The target is a helix-turn-helix DNA binding domain protein: MTLIQIDSSALPEILRATRGAAGLSARAMALQVGVSHGTISAWERGISEPTVSQFMRWAEVTGQAPERLLPAHTAA

The starting antibody Fv, with each chain numbered sequentially, is: VH: QVQLVQSGAEVKKPGASVKVSCKAFGYTFTKSSIHWVRQAPGQGLEWVGWIFPGDGLTNYAQKFQGRVTMTRDTSISTAYMELSRLRSDDTAVYYCARRNFDTRALDIWGQGTMVTVSS VL: DIQMTQSPSSVSASVGDRVTIACRASESTGNNLNWYQQRPGKAPQLLIYAASNLQSGVPSRFSGSGSGTDFTLTINSLQPEDFATYYCQQFYIPPLTFGGGTKLEIK

Folding the sequences together gives this model.
């Protein structure tokens, strides 16, 4: 049985790309997600990661399914 | 089916508080924000704020900051909006609405709750 | 705060007419603009999201266009059930403000 692995190394790029596709500045995204502008920058640079709830708010704001935002891994 | 069902009409005196409930059916309550929007008689729509039920985070329009409190009870899939220090110009229909995940818009609205503030 | 200005505030039209409603934002919203229909005595209903996408179940006679600050809602071949009040709403930055509304009346 292969454990499901989440590869978060792609997450910063996924967050930046989805924000860009939604047409939101970092400042607008921060207000929509309920964090500081600096927190958005830190997430998109890979310095820190959003919590589950913050990630779900990001998904809601950008109109992206949560499973599409996380790298899928094979399970056996 | 997906729906939002609100509590019944309220009549209040100036200075009182009102708490409106909004019960969600047919979707995962904790994964979508609930927005509150009001409409005074004969007037347009006014955004009050939102709550994210997953963690209780709120965002209020500045006009209501200090008088509005939005809460939720995830065990019964219910959001609440409480407005304090009521005045006559708070007389309005208060709607709750769900932000849709795919459209990013308010796609499901409650039936509205009339709040009348009169001396 | 982004202010949303709708024009006209009301319009009178006949069944079969083409009606255009304008919405102007005080700052760019990109395509983060929604349109709602509100029939008398009813809750608003989503018509258009992200400036130009029809919500499921909305007739194809409705269309939305624009980006940035200038947006339009168009109803081609107006039907009796279309008389209602129409609202735009920006979803770019809180507060998530609505336009003042446009009341569509049948002649």
């Amino acid at each position: 049985m292969t454990l499901i692995q989440i590869d978060s190394s792609a997450l910063p790029e996924i967050l930046r790309a989805t924000r860009g596709a939604a047409g939101l500045s970092a400042r607008a995204m921060a207000l929509q997600v309920g964090v500081s502008h600096g927190t958005i920058s830190a997430w998109e640079r890979g310095i820190s990661e959003p919590t589950v709830s913050q990630f779900m708010r990001w998904a809601e704001v950008t109109g992206q399914a949560p499973e599409r935002l996380l790298p899928a891994h094979t399970a056996a | 089916q997906v729906q939002l069902v609100q509590s019944g009409a309220e009549v209040k005196k100036p200075g009182a508080s009102v708490k409106v409930s909004c019960k969600a059916f047919g979707y995962t309550f904790t994964k979508s924000s609930i927005h509150w929007v009001r409409q005074a008689p004969g007037q347009g729509l006014e955004w009050v704020g939102w709550i994210f039920p997953g963690d209780g985070l709120t965002n209020y329009a500045q006009k209501f900051q200090g008088r509005v409190t939005m809460t939720r009870d995830t065990s019964i899939s219910t959001a609440y909006m409480e407005l304090s220090r009521l005045r006559s110009d708070d007389t309005a229909v208060y709607y709750c609405a769900r932000r849709n995940f795919d459209t990013r818009a308010l796609d499901i609205w409650g039936q509205g709750t009339m709040v009348t503030v009169s001396s | 705060d982004i202010q949303m200005t709708q024009s006209p505030s009301s319009v009178s039209a006949s069944v079969g007419d083409r009606v255009t409603i304008a919405c102007r934002a005080s700052e760019s919203t990109g395509n983060n603009l929604n349109w709602y229909q509100q029939r008398p005595g009813k809750a608003p209903q989503l018509l258009i999201y992200a400036a130009s996408n029809l919500q499921s179940g909305v007739p194809s006679r409705f269309s939305g266009s624009g980006s940035g600050t200038d947006f339009t809602l168009t109803i081609n071949s107006l039907q009796p059930e279309d008389f209602a009040t129409y609202y735009c709403q920006q979803f770019y930055i809180p507060p998530l403000t609505f336009g003042g509304g446009t009341k569509l009346e049948i002649k």

All structures and outcomes here are model predictions, and experiments might show something different.

What happens on changing VL Pro94 to Tyr, in CDR-L3? The variant is predicted to bind far worse, so the starting design remains the incumbent. Proline rests against Leu31 on a target helix, whereas with tyrosine the complex cannot be modelled reliably. The large ring may not fit, or the loop may need proline's rigidity.

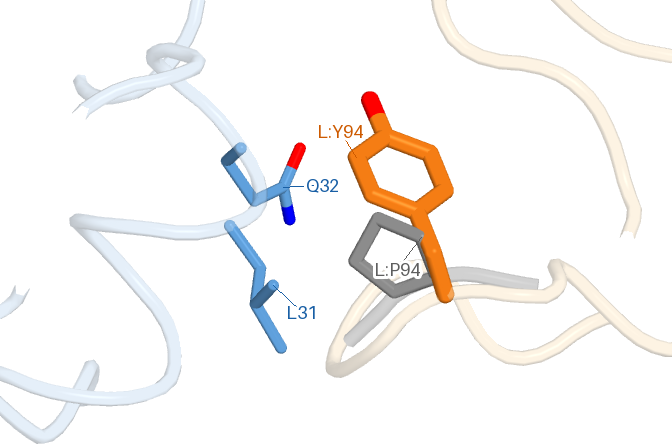
VL Pro94 to Tyr, overlaid on the earlier pose near target Leu31 and Gln32, with the old side chain gray, the new one orange and target residues blue. These views use one predicted model apiece and draw its polar contacts as dashes; the text follows the consensus of the predictions, so the two can differ.

How does VH Leu57 to His, in CDR-H2, fare? It is superior by the score and becomes the incumbent. Leucine touches target Gly34 and Arg57, while histidine keeps only Arg57. Elsewhere, VH Trp50 meets target Gln32, and VH Arg99 gains a hydrogen bond to the backbone of target Val61 as VH Arg104 stops packing against that residue. A flat, polar ring may suit the target arginine's guanidinium group better than a branched hydrocarbon does.

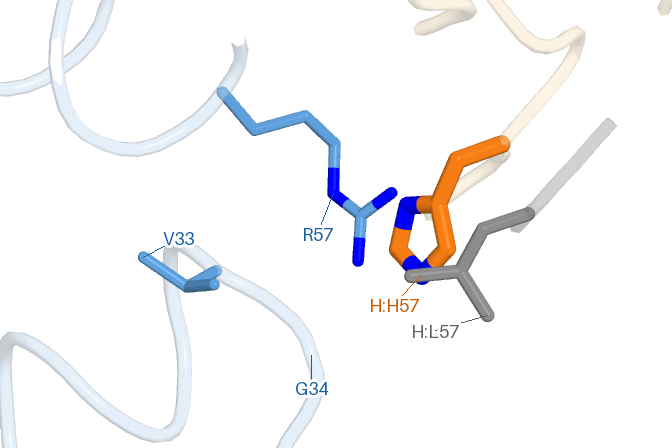
VH Leu57 to His, with target Val33, Gly34 and Arg57.

What about VH His57 to Asp at the same position? Predicted binding is far worse, and histidine stays. Aspartate forms a salt bridge with target Arg57, but VH Trp50 shifts from target Gln32 to Arg57, and VH Phe101 loses target Ala59 and Gly63. Since VH Asp55 already pairs with that arginine, a second carboxylate may cost more in repulsion and lost hydration than it returns.

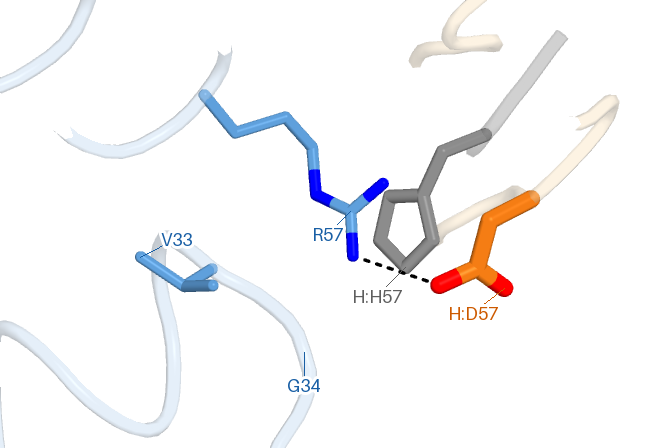
VH His57 to Asp, with target Val33, Gly34 and Arg57.

What comes of combining VH Ser32 to Tyr, His57 to Leu and Phe101 to Leu, one in each VH CDR? The combination is far inferior by the score and is dropped. VH residue 32 only grazes target Glu60 either way, and VH Leu57 still lies against target Arg57. VH Leu101 keeps target Ala59, Glu60 and Gln64 but loses the ring's reach to Gly63, Ala65 and Pro66. That smaller footprint and the reversal of the helpful histidine substitution could both contribute.

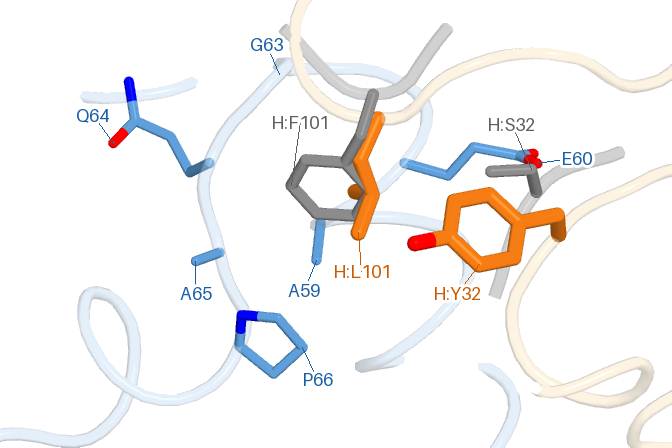
VH Phe101 to Leu and Ser32 to Tyr, with target Ala59, Glu60 and Gly63 through Pro66.

How does the design respond to VH Asp102 to Ser, VL Thr29 to Ile and VL Phe91 to Asn together? It is predicted to bind better, and all three substitutions enter the incumbent. In CDR-H3, serine brushes target Gly63, where aspartate had no lasting contact. VL residue 29, in CDR-L1, has no steady contact in either form, and VL residue 91, in CDR-L3, keeps its backbone hydrogen bond to target Gln32.

Around them, VL Glu27 gains a salt bridge to target Arg27, and VL Pro94 reaches target Gln32. VH Arg99 loses its packing against target Glu60 and its bond to the Val61 backbone, and VH Phe101 leaves target Ala59. The benefit may be indirect, through loop shape or charge, and cannot be assigned to any one substitution.

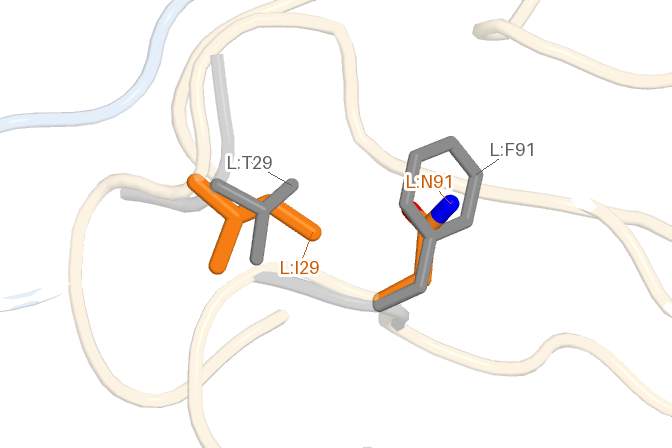
VL Phe91 to Asn and Thr29 to Ile, with no target residue near enough to show.

What follows from VH Ser33 to Asn, Trp50 to Phe and Ser102 to Thr? This step is far inferior by the score, leaving the incumbent in place. Asparagine in CDR-H1 preserves serine's hydrogen bonds to target Glu60 and adds packing. However, phenylalanine in CDR-H2 only skims target Gln32, against which tryptophan rested, and threonine loses the faint touch on target Gly63. Hydrogen bonds from VH Arg99 to target Gln32 and from VH Arg104 to the target Val61 backbone also disappear. A looser hold around target Gln32 is a plausible cause, though the three effects cannot be separated.

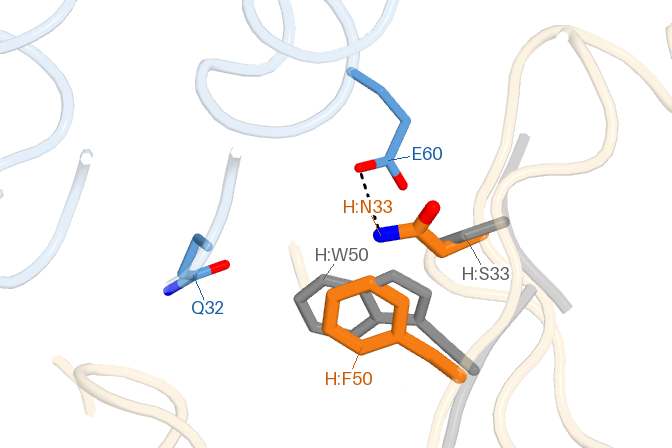
VH Ser33 to Asn and Trp50 to Phe, with target Gln32 and Glu60.

Where does VL Tyr92 to Phe, in CDR-L3, leave the design? Predicted binding is about the same, and tyrosine is retained. Removing the hydroxyl removes a hydrogen bond to target Ser25, while the ring still covers target Leu24 and Ala28 and the backbone still bonds to target Gln32. VL Ile93 also picks up target Arg27. The lost bond may be worth little because water can replace it.

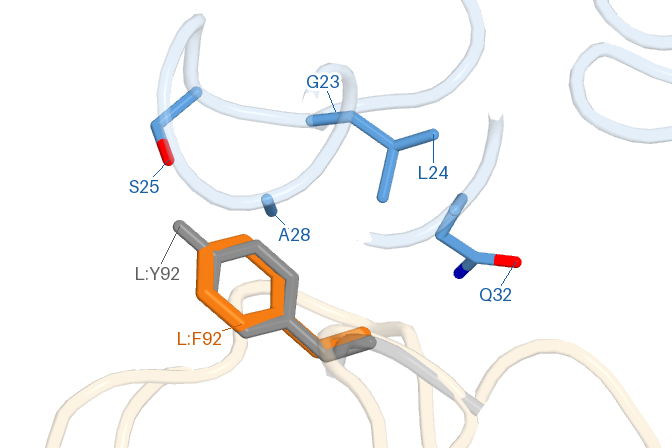
VL Tyr92 to Phe, with target Gly23, Leu24, Ser25, Ala28 and Gln32.

And what of VL Tyr92 to Asn? By the score it is roughly level with the incumbent, which stays. The contacts with target Leu24, Ser25 and Ala28 all go, as does that of VL Ile93 with target Leu31. The backbone hydrogen bond to target Gln32 survives with all three residues tried, suggesting that the main chain matters more here than the side chain.

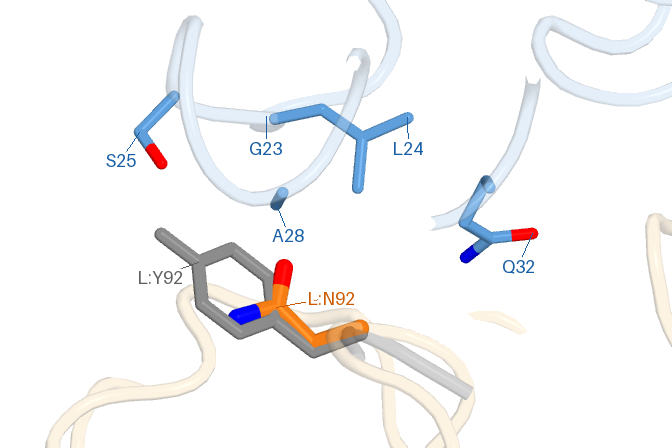
VL Tyr92 to Asn, with target Gly23, Leu24, Ser25, Ala28 and Gln32.

What is the effect of VH Asp55 to Trp, in CDR-H2? The antibody is predicted to bind far worse, so aspartate is kept. It sits against target Ser53 and forms a salt bridge with target Arg57, whereas the tryptophan variant has no dependable placement on the target. Losing the charge pair, adding bulk beside a helix, or both could be responsible.

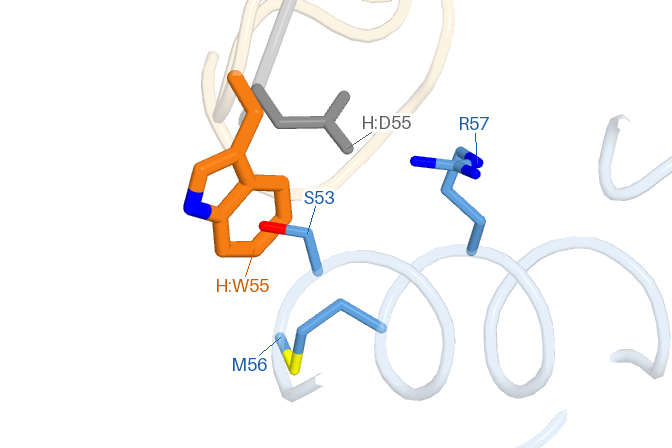
VH Asp55 to Trp, overlaid on the earlier pose near target Ser53, Met56 and Arg57.

How does VL Pro94 to Gln compare? It proves far inferior by the score and is set aside. Proline now contacts both target Leu31 and Gln32, and glutamine leaves the bound arrangement uncertain. With an aromatic and a flexible polar replacement both faring badly, proline's compact shape or backbone constraint seems to be what this site needs.

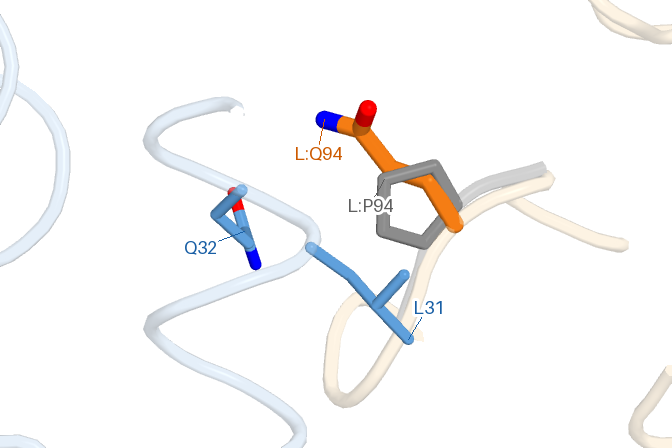
VL Pro94 to Gln, overlaid on the earlier pose near target Leu31 and Gln32.

What does VH Ser32 to Lys do in CDR-H1? It leaves predicted binding essentially unchanged and is not carried forward. Like serine, lysine makes only glancing contact with target Glu60, and no salt bridge appears. An opposite charge nearby probably offers little unless the side chain points toward its partner.

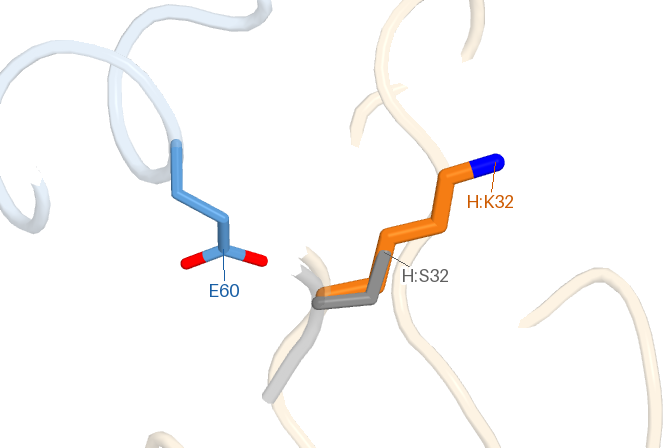
VH Ser32 to Lys, with target Glu60.

What if VH Phe52 to Ile, VH Phe101 to Leu and VL Asn32 to Pro come together? The result is far inferior by the score, and none is adopted. Isoleucine in CDR-H2 holds target Arg57 and Glu60 but loses Met56, while leucine in CDR-H3 keeps target Gln64 and trades Ala65 for Gly63. Proline in CDR-L1 cannot donate the hydrogen bonds that asparagine makes to the backbone of target Ala22 and Gly23. Any of these changes might outweigh the new packing of VH Ser33 against target Glu60.

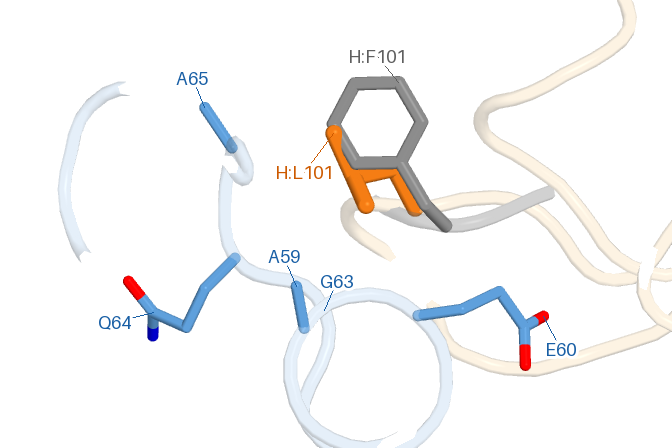
VH Phe101 to Leu, with target Ala59, Glu60, Gly63, Gln64 and Ala65.

How does VH Phe101 to Met turn out? The variant is predicted to bind about as well, and phenylalanine remains. The ring's packing against target Gln64 and Ala65 gives way to light touches on target Glu60 and the loop from Gly63 to Pro66. The salt bridge from VL Glu27 to target Arg27 also lapses. Neither ring nor bridge appears essential, which cautions against blaming the earlier leucine combinations on the loss of this ring alone.

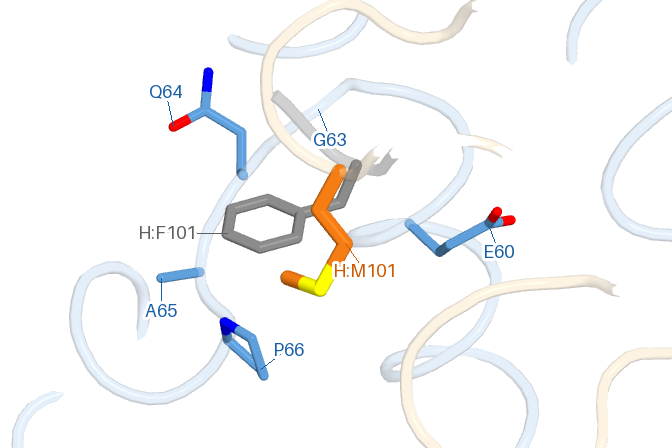
VH Phe101 to Met, with target Glu60 and Gly63 through Pro66.

What happens with VH His57 to Arg? Predicted binding becomes far worse, and the incumbent stands. Histidine lies against target Arg57, but with arginine no trustworthy complex emerges, perhaps because two long, positive side chains would meet. Across the four residues seen here, the site seems to prefer a largely uncharged side chain, with the polar ring ahead of leucine.

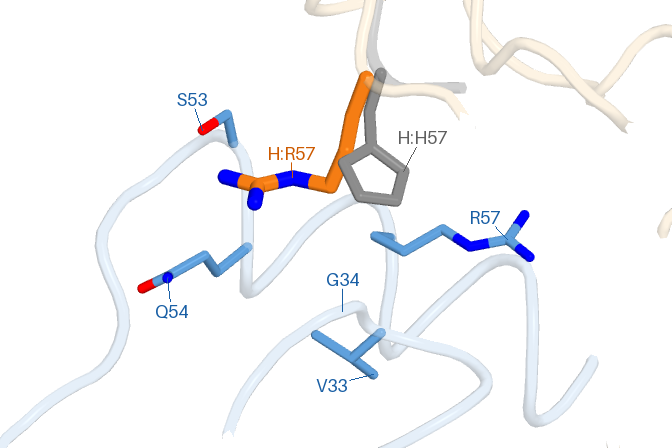
VH His57 to Arg, with target Val33, Gly34, Ser53, Gln54 and Arg57.

What results from VH Lys31 to Glu, Trp50 to Thr and Phe52 to Val? By the score this variant is far inferior, and it is discarded. In the incumbent, the CDR-H1 lysine pairs with target Glu67, the tryptophan meets target Gln32, and the phenylalanine covers target Met56, Arg57 and Glu60. The variant cannot be placed with any certainty. Charge reversal and the removal of two broad rings are both plausible causes, in unknown proportions.

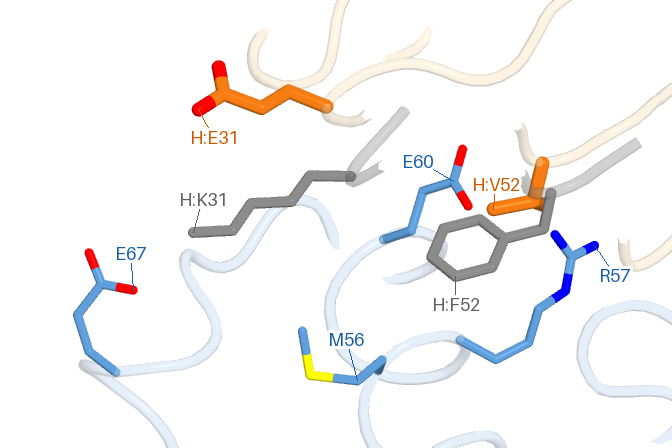
VH Phe52 to Val and Lys31 to Glu, with target Met56, Arg57, Glu60 and Glu67.

The best design overall carries VH Leu57 to His, VH Asp102 to Ser, VL Thr29 to Ile and VL Phe91 to Asn. It is far superior to the start by the score, and its interface is modelled with confidence.

Its sequence is: VH: QVQLVQSGAEVKKPGASVKVSCKAFGYTFTKSSIHWVRQAPGQGLEWVGWIFPGDGHTNYAQKFQGRVTMTRDTSISTAYMELSRLRSDDTAVYYCARRNFSTRALDIWGQGTMVTVSS VL: DIQMTQSPSSVSASVGDRVTIACRASESIGNNLNWYQQRPGKAPQLLIYAASNLQSGVPSRFSGSGSGTDFTLTINSLQPEDFATYYCQQNYIPPLTFGGGTKLEIK

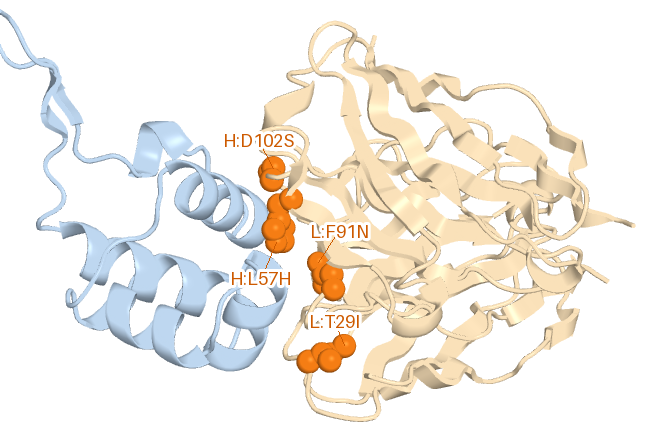
The whole final complex, with the target pale blue, the binder pale orange and side chains that differ from the start as orange spheres.

The predictions favor a binder that meets target Arg57 with an acidic residue at VH 55 and histidine at VH 57, and that sets proline at VL 94 against target Leu31 and Gln32. Single substitutions support these choices directly.

Combined substitutions suggest, less firmly, keeping broad aromatics at VH 50 and 52, a positive charge at VH 31 for target Glu67, and a hydrogen bond donor at VL 32. VH Ser102, VL Ile29 and VL Asn91 are favored as a set. In the modelled interface, VH Ser33 and Arg99 also hold target Glu60, while VH Arg104 and Asn59 bond to the target backbone, though none of these is varied alone. VL 92, VH 32 and VH 101 tolerate the single substitutions tried.

The changes to avoid, by these predictions, are a charge of either sign at VH 57, a bulky neutral residue at VH 55, larger side chains in place of VL Pro94, and trimming several aromatic contacts at once.